Interviewer: A methionine on a target loop meets a cluster of binder side chains at this site. The target is the TraE/TraK family type IV conjugative transfer system protein from Enterobacter kobei, and the binder is a two-helix minibinder.

Target: MTQFAASFIYWRLNVTPENIDNNQKMILGFVPSAERDELKKALDIEAERIRKAGISTQFDTKEIRVMDDGSVQYSGVLKSSTTNGVIITPMKDQEKTYRLKLSYENGVINLHSFEELQPVSTTN

Starting binder: MTDEQRAKRLARNVKEETIRGSEHHLEDWEEFLAGLEDDDPGADEARGYIKMFREDIAEDRAVVEELKQ

Computed backbone of the complex, before any changes:
């Protein structure tokens, strides 16, 4: 399960305007075809945002935890930049934690959940 | 949870993540603009990104509300 989780994290969090379409195609392979329409609509909007703003991200994994319920938690640093090919504006790195749950049946991977965990109380 | 409910939850989570990302980019561009002279040619570009992110966030929040229904 952790190898499939690592692959999902890679495709999901290491994006550029040039690779976003292919990355999202890989992500859709983690859900059954009957569930893809809703996810694809959300991913298409994200891809439009990535291309329009010239956003690139890289995730530098610092810690991986397998939880008691079988979910996998990835903690690390999400590095971002915005560029239009002329001016590159550095964006602040963000510490991020993600949790995902996968299952594997009959050669098929099923993504049950993927979510960003929010900091407990840094803003009120 | 049904397959349809799971699909909607996954889609909503992607949209919410997109919004949070846009909010962080907006904050960074606002900070960048605040450090520039008013006549800096980068200021107009920064204002363009700020406007774009604000509009995108508003659009995406409306979509998230539809998915909750």
């Amino acid at each position: 399960m952790t190898q499939f989780a690592a692959s999902f994290i890679y495709w999901r969090l290491n994006v550029t305007p040039e690779n976003i379409d292919n990355n999202q195609k890989m992500i859709l392979g983690f859900v059954p075809s009957a569930e893809r329409d809703e996810l694809k609509k959300a991913l298409d909007i994200e891809a439009e945002r990535i291309r329009k703003a010239g956003i690139s991200t890289q995730f530098d994994t610092k810690e991986i935890r397998v939880m008691d319920d079988g979910s996998v938690q990835y903690s690390g640093v999400l590095k971002s930049s915005t560029t239009n090919g002329v001016i590159i504006t550095p964006m602040k790195d963000q510490e991020k934690t993600y949790r995902l749950k996968l299952s594997y049946e009959n050669g098929v991977i099923n993504l049950h959940s993927f979510e960003e965990l929010q900091p407990v109380s840094t803003t009120n | 949870m049904t397959d349809e409910q799971r699909a909607k939850r996954l889609a909503r989570n992607v949209k919410e993540e997109t919004i949070r990302g846009s909010e962080h980019h907006l904050e960074d561009w606002e900070e960048f603009l605040a450090g520039l002279e008013d006549d800096d040619p980068g200021a107009d570009e920064a204002r363009g990104y700020i406007k774009m992110f604000r509009e995108d966030i508003a659009e995406d929040r409306a979509v998230v509300e539809e998915l909750k229904q």

Designer: That methionine is target M91. All structures and binding effects here come from computation, with nothing measured. Each design mutates the best so far, which we call the template.

Interviewer: Binder H25, in the first helix, rests against that methionine. What does H25F do?

Designer: It is predicted to improve binding and becomes the template. Phenylalanine keeps target M91 and adds I55, S80 and T82, so a larger, nonpolar ring probably fills this patch better.

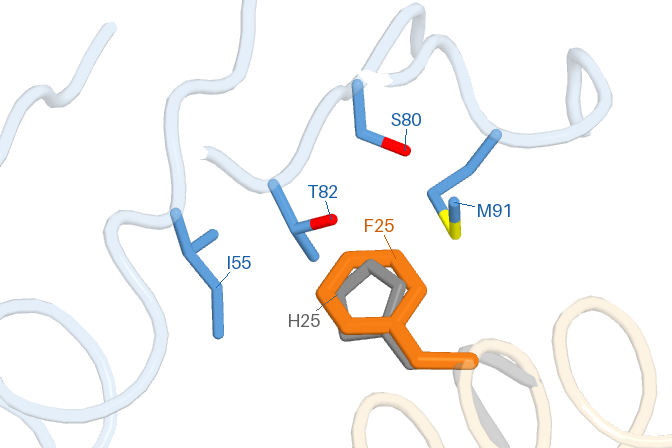
H25F beside target I55, S80, T82 and M91, with the old side chain gray, the new one orange and the target's residues blue. The close-ups each come from a single predicted structure, whose polar contacts are dashed; a bond that most other predictions lack is treated as absent in the text.

Interviewer: And L10I, where leucine touches target L111 and S113?

Designer: Computed binding goes down sharply. Isoleucine retains target L111 but trades S113 for L39. Both side chains are greasy, so branching next to the backbone may spoil the fit.

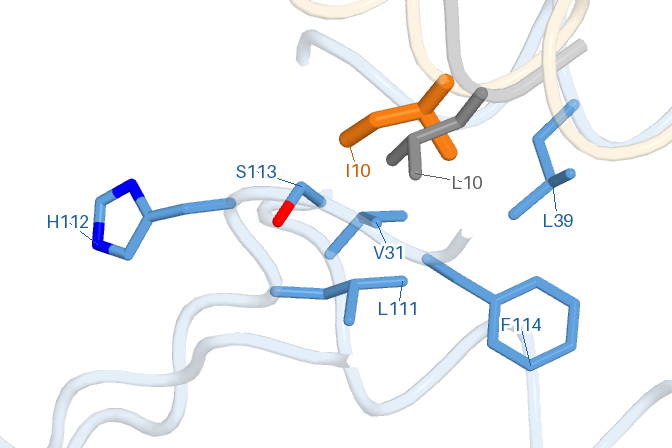
L10I near target L39, L111 and S113.

Interviewer: What about R9K with D28R? Binder R9 forms a salt bridge with target E115, while D28 touches target M91 and K92 and hydrogen-bonds to the latter's backbone.

Designer: The pair is predicted to impair binding severely. Lysine only grazes target E115, and the new arginine keeps just M91. Positive charge may sit poorly beside target K92, though either mutation could be responsible.

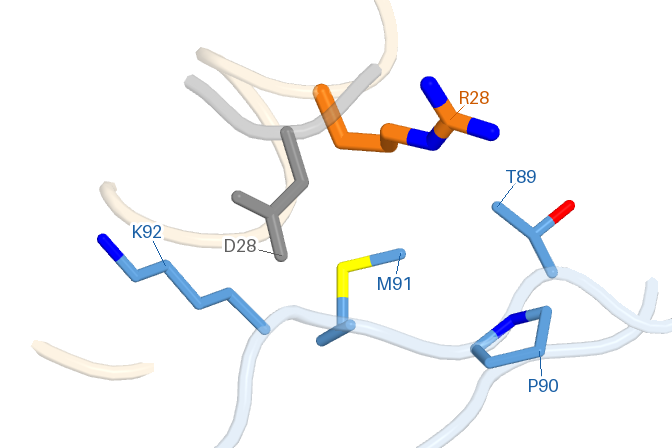
D28R beside target M91 and K92.

Interviewer: Binder R6 pairs with target E35 and hydrogen-bonds to target H112 and the L111 backbone. How does R6L fare?

Designer: It underperforms badly in silico. Leucine still touches target H112 but cannot supply the salt bridge or hydrogen bonds, which probably anchor this end of the helix.

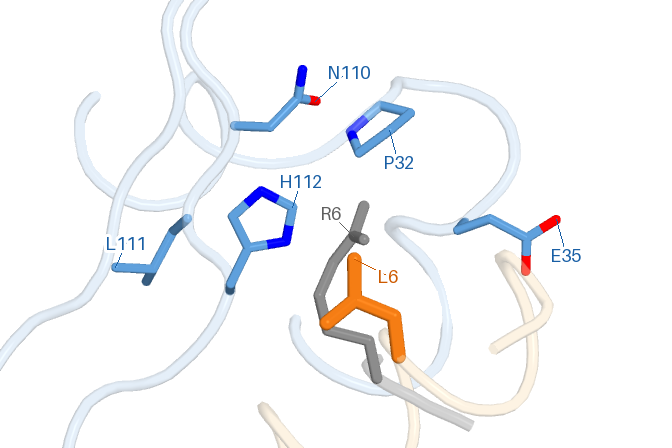
R6L near target E35, L111 and H112.

Interviewer: In the second helix, M52 lies against target K52 and A53, and D60 pairs with target R49. What about M52A with D60E?

Designer: The predicted effect is strongly negative. Alanine makes no lasting contact, and glutamate gives up the salt bridge, merely brushing target I45. Lost packing, a misplaced charge or both could explain it.

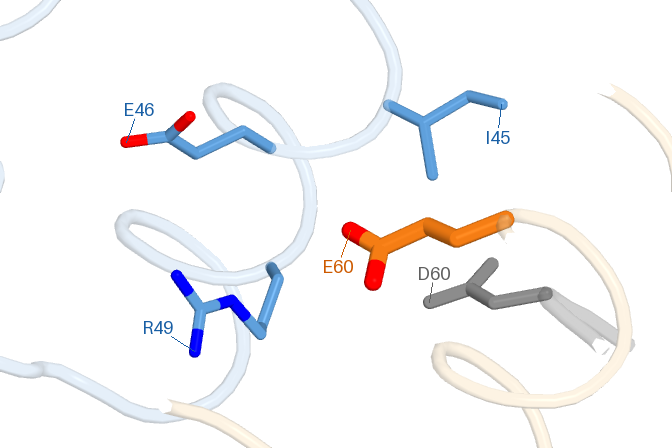
D60E beside target I45, E46 and R49.

Interviewer: Take V14A with D28M. The valine sits against target A42 and L43, and the aspartate holds the target's M91 and K92 loop.

Designer: Together they are predicted to diminish binding greatly. No reliable bound arrangement emerges, so new contacts cannot be read. Presumably less nonpolar bulk or the missing aspartate hurts.

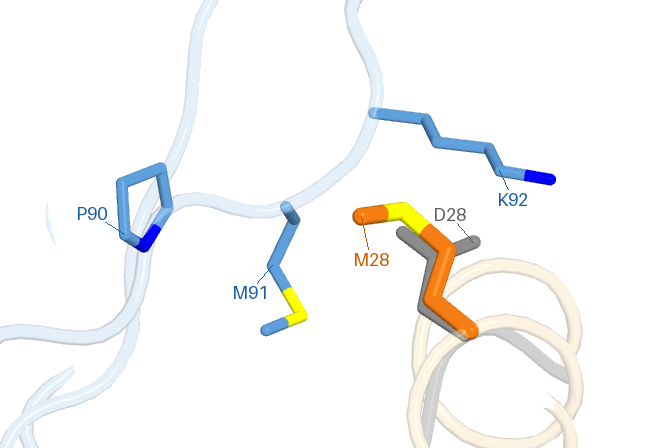
D28M laid onto the template's pose, near target P90, M91 and K92.

Interviewer: And N13Y with W29H? The asparagine hydrogen-bonds to the backbone of target F114, and the tryptophan covers target T89 and M91.

Designer: Computed binding goes down. Tyrosine lies along target S113, F114 and E115, hydrogen-bonding to E115, while histidine bonds to target T82 and keeps M91. These gains may not repay the lost backbone bond and smaller ring.

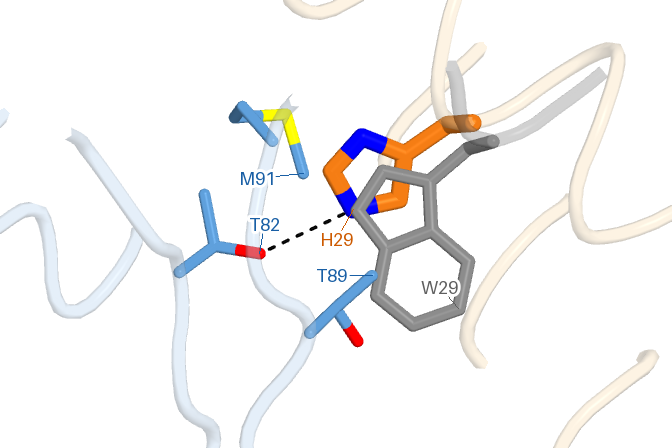
W29H beside target T82, T89 and M91.

Interviewer: Binder K8 skims target E38, and binder E17 forms a salt bridge with target R12. What happens with K8I and E17K?

Designer: The predicted effect is heavily negative, and the binder cannot be placed with confidence. Lysine facing target R12 plausibly brings repulsion, but K8I may contribute too.

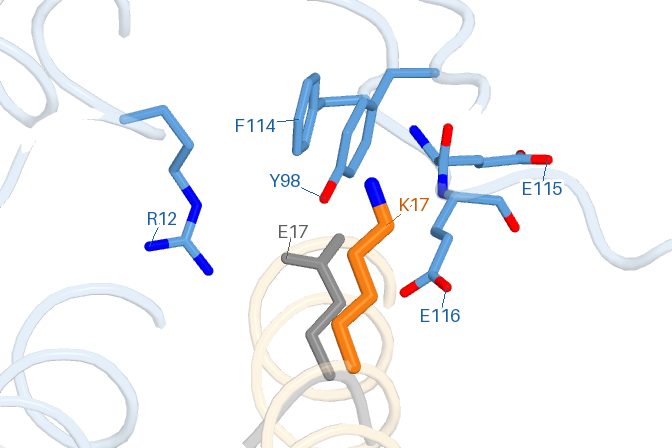
E17K laid onto the template's pose, near target R12, Y98 and E116.

Interviewer: What about N13R alone, at the asparagine that bonds to target F114?

Designer: It is predicted to impair binding greatly. Arginine hardly reaches target F114 and E115. Like tyrosine, it loses the backbone bond, suggesting that a short amide suits this strand.

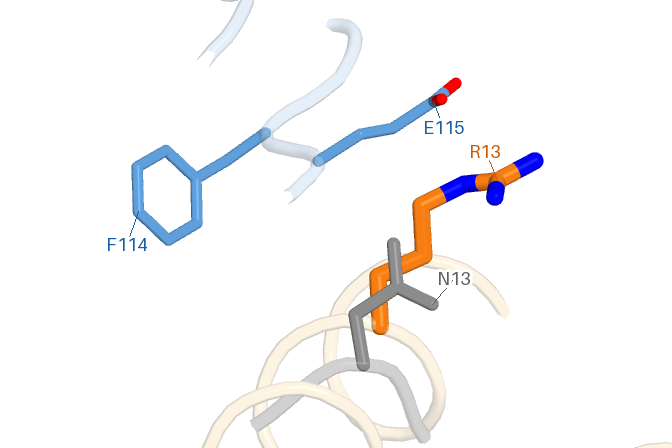
N13R beside target F114 and E115.

Interviewer: And R9N, at the arginine paired with target E115?

Designer: That design underperforms in silico. Asparagine finds no stable partner. Since lysine also loses the salt bridge, arginine's reach probably matters along with its charge.

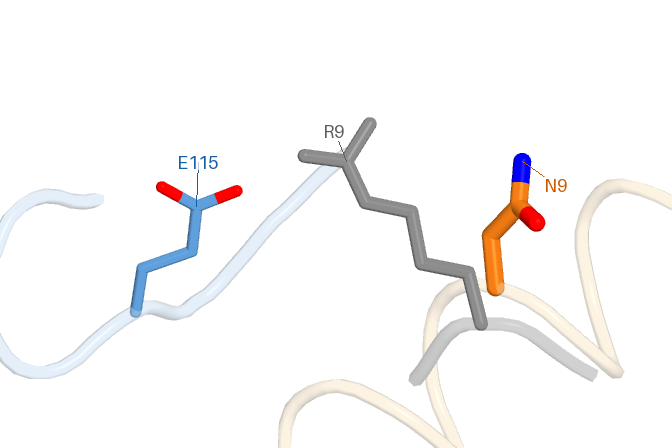
R9N near target E115.

Interviewer: How do E17I and D28T fare, where the acids meet target R12 and the M91 loop, respectively?

Designer: Computed binding goes down steeply. Isoleucine touches target Y98, F114, E115 and E116, while threonine keeps only target M91. Added packing apparently cannot replace the lost polar links, though the two losses cannot be separated.

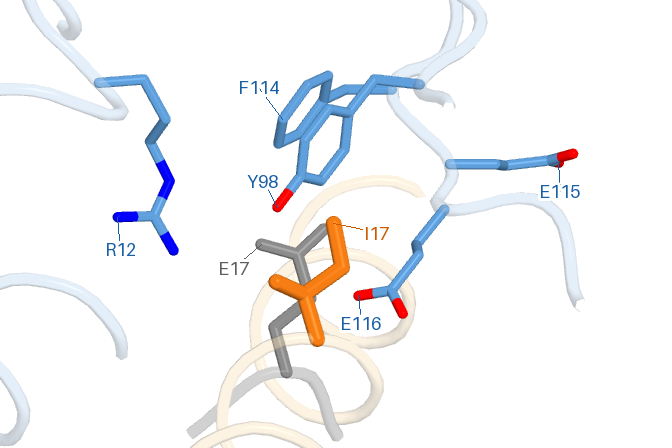
E17I among target R12, Y98, F114, E115 and E116.

Interviewer: Binder F32 has no lasting contact, and binder E45 hydrogen-bonds to target N84. What about F32R with E45I?

Designer: They are predicted to boost binding, and both join the template. Arginine lies against target T89 and hydrogen-bonds to the P90 backbone, while isoleucine just brushes target N84 and I87. The arginine's new hold is a plausible cause, but neither mutation appears alone.

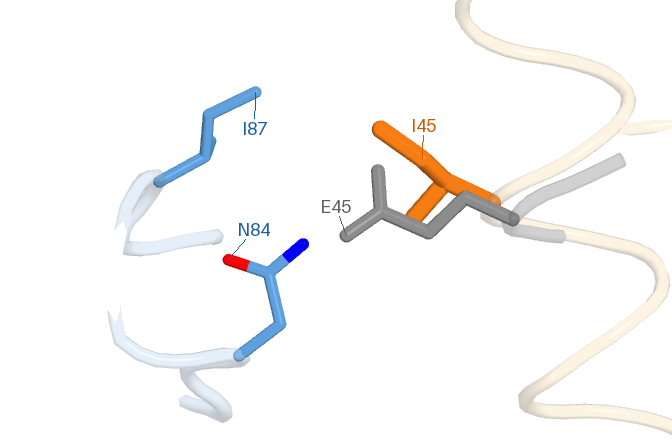
E45I beside target N84 and I87.

Interviewer: Binder Y49 touches target A53 and T82 and hydrogen-bonds to the backbone of target T83 and N84. What does Y49F do?

Designer: Predicted binding is about level, so the template keeps tyrosine. Phenylalanine rests against the same residues, suggesting that the ring matters more than the hydroxyl.

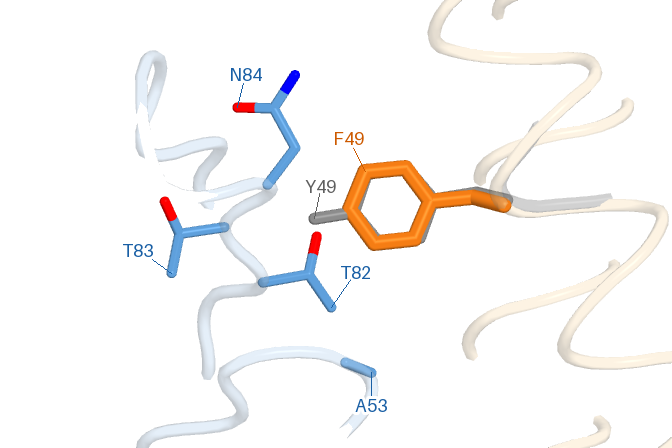
Y49F among target A53, T82, T83 and N84.

Interviewer: And D28S with E31S? Both acids engage target K92, the first through its backbone and the second by a salt bridge.

Designer: The predicted effect is negative. Binder S28 touches only target M91, and binder S31 has no regular partner. Letting go of target K92 is the likely cost.

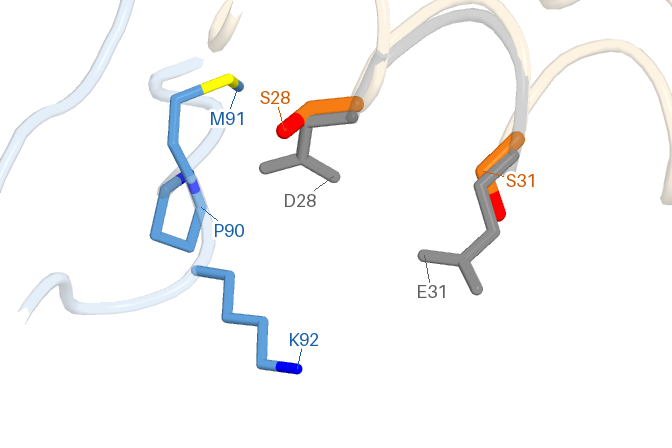
D28S and E31S near target P90, M91 and K92.

Interviewer: Suppose K15L accompanies Y49F. The lysine touches target A42, and the tyrosine still bonds to target T83 and N84.

Designer: This design outperforms the template in silico and replaces it. Leucine spans target A42 and I45, and phenylalanine packs as before. Because Y49F alone is neutral, the gain probably comes from leucine meeting the nonpolar face of the target helix.

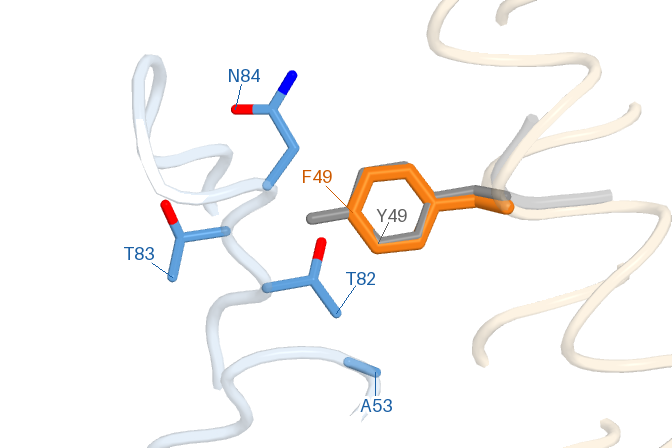
Y49F beside target A53, T82, T83 and N84.

Interviewer: What about E59D, shortening an acid paired with target R49?

Designer: Computed binding hardly moves, and the template stands. Aspartate scarcely reaches target R49, but binder D56 and D60 still pair with it and may suffice.

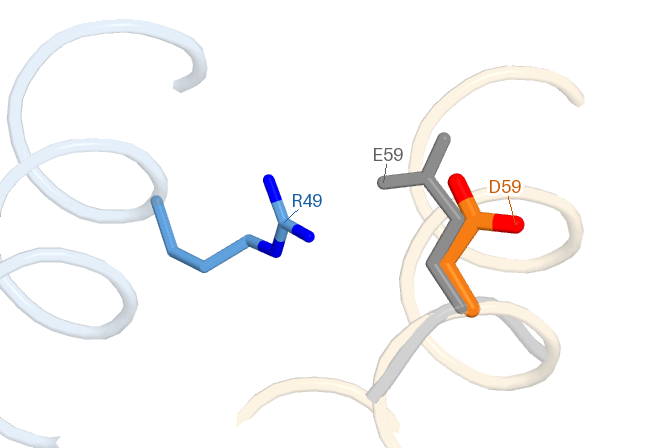
E59D near target R49.

Interviewer: And E17D with E31K, at the salt bridges to target R12 and K92?

Designer: Predicted binding is essentially unchanged, and neither is kept. Aspartate preserves the bridge to target R12, while lysine puts like charge near target K92. The latter bridge thus looks dispensable, which points toward D28S as the costlier of the earlier serines.

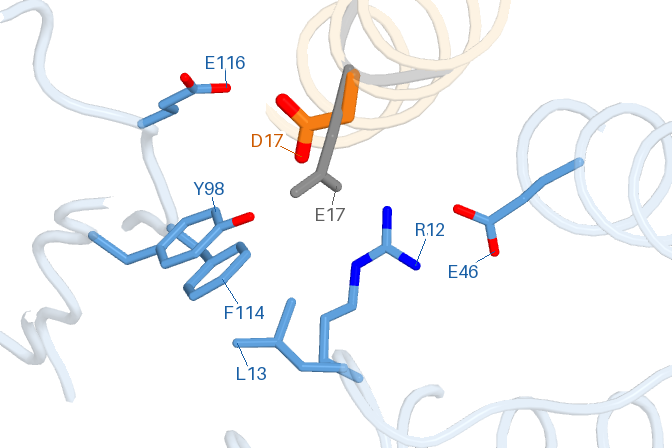
E17D among target R12, E46, Y98 and E116.

Interviewer: Which design is best overall?

Designer: The one carrying K15L, H25F, F32R, E45I and Y49F. It is predicted to bind far better than the start, with a confidently modelled interface.

Final binder: MTDEQRAKRLARNVLEETIRGSEHFLEDWEERLAGLEDDDPGADIARGFIKMFREDIAEDRAVVEELKQ

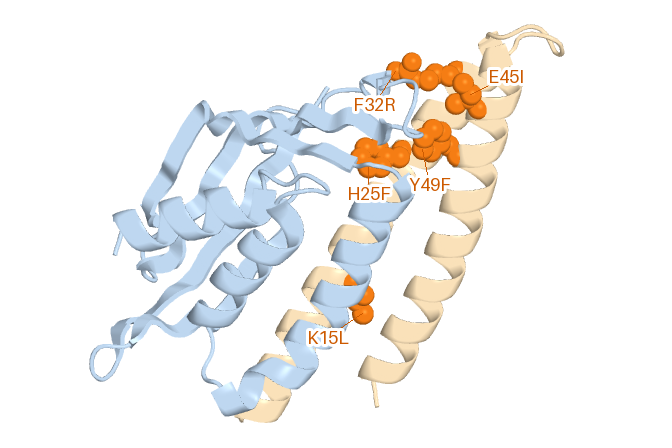
The final complex, with the target pale blue, the binder pale orange and side chains that differ from the start as orange spheres.

Interviewer: So what does this target want from a binder?

Designer: The predictions favor nonpolar side chains shaped to their patches: binder F25 between target I55 and M91, L10 against target L111, and V14 and probably L15 around target A42. Binder position 49 accepts tyrosine or phenylalanine.

Around these, they favor polar anchors: binder R6 toward target E35 and H112, R9 toward target E115, and N13 on the target F114 backbone. Paired mutations suggest, less firmly, an acid at binder position 17 for target R12, D28 and R32 for the backbone flanking target M91, and keeping binder W29, M52 and D60.

They disfavor isoleucine at binder position 10, bulky replacements at 13, and giving up a well-placed polar anchor simply to touch more surface.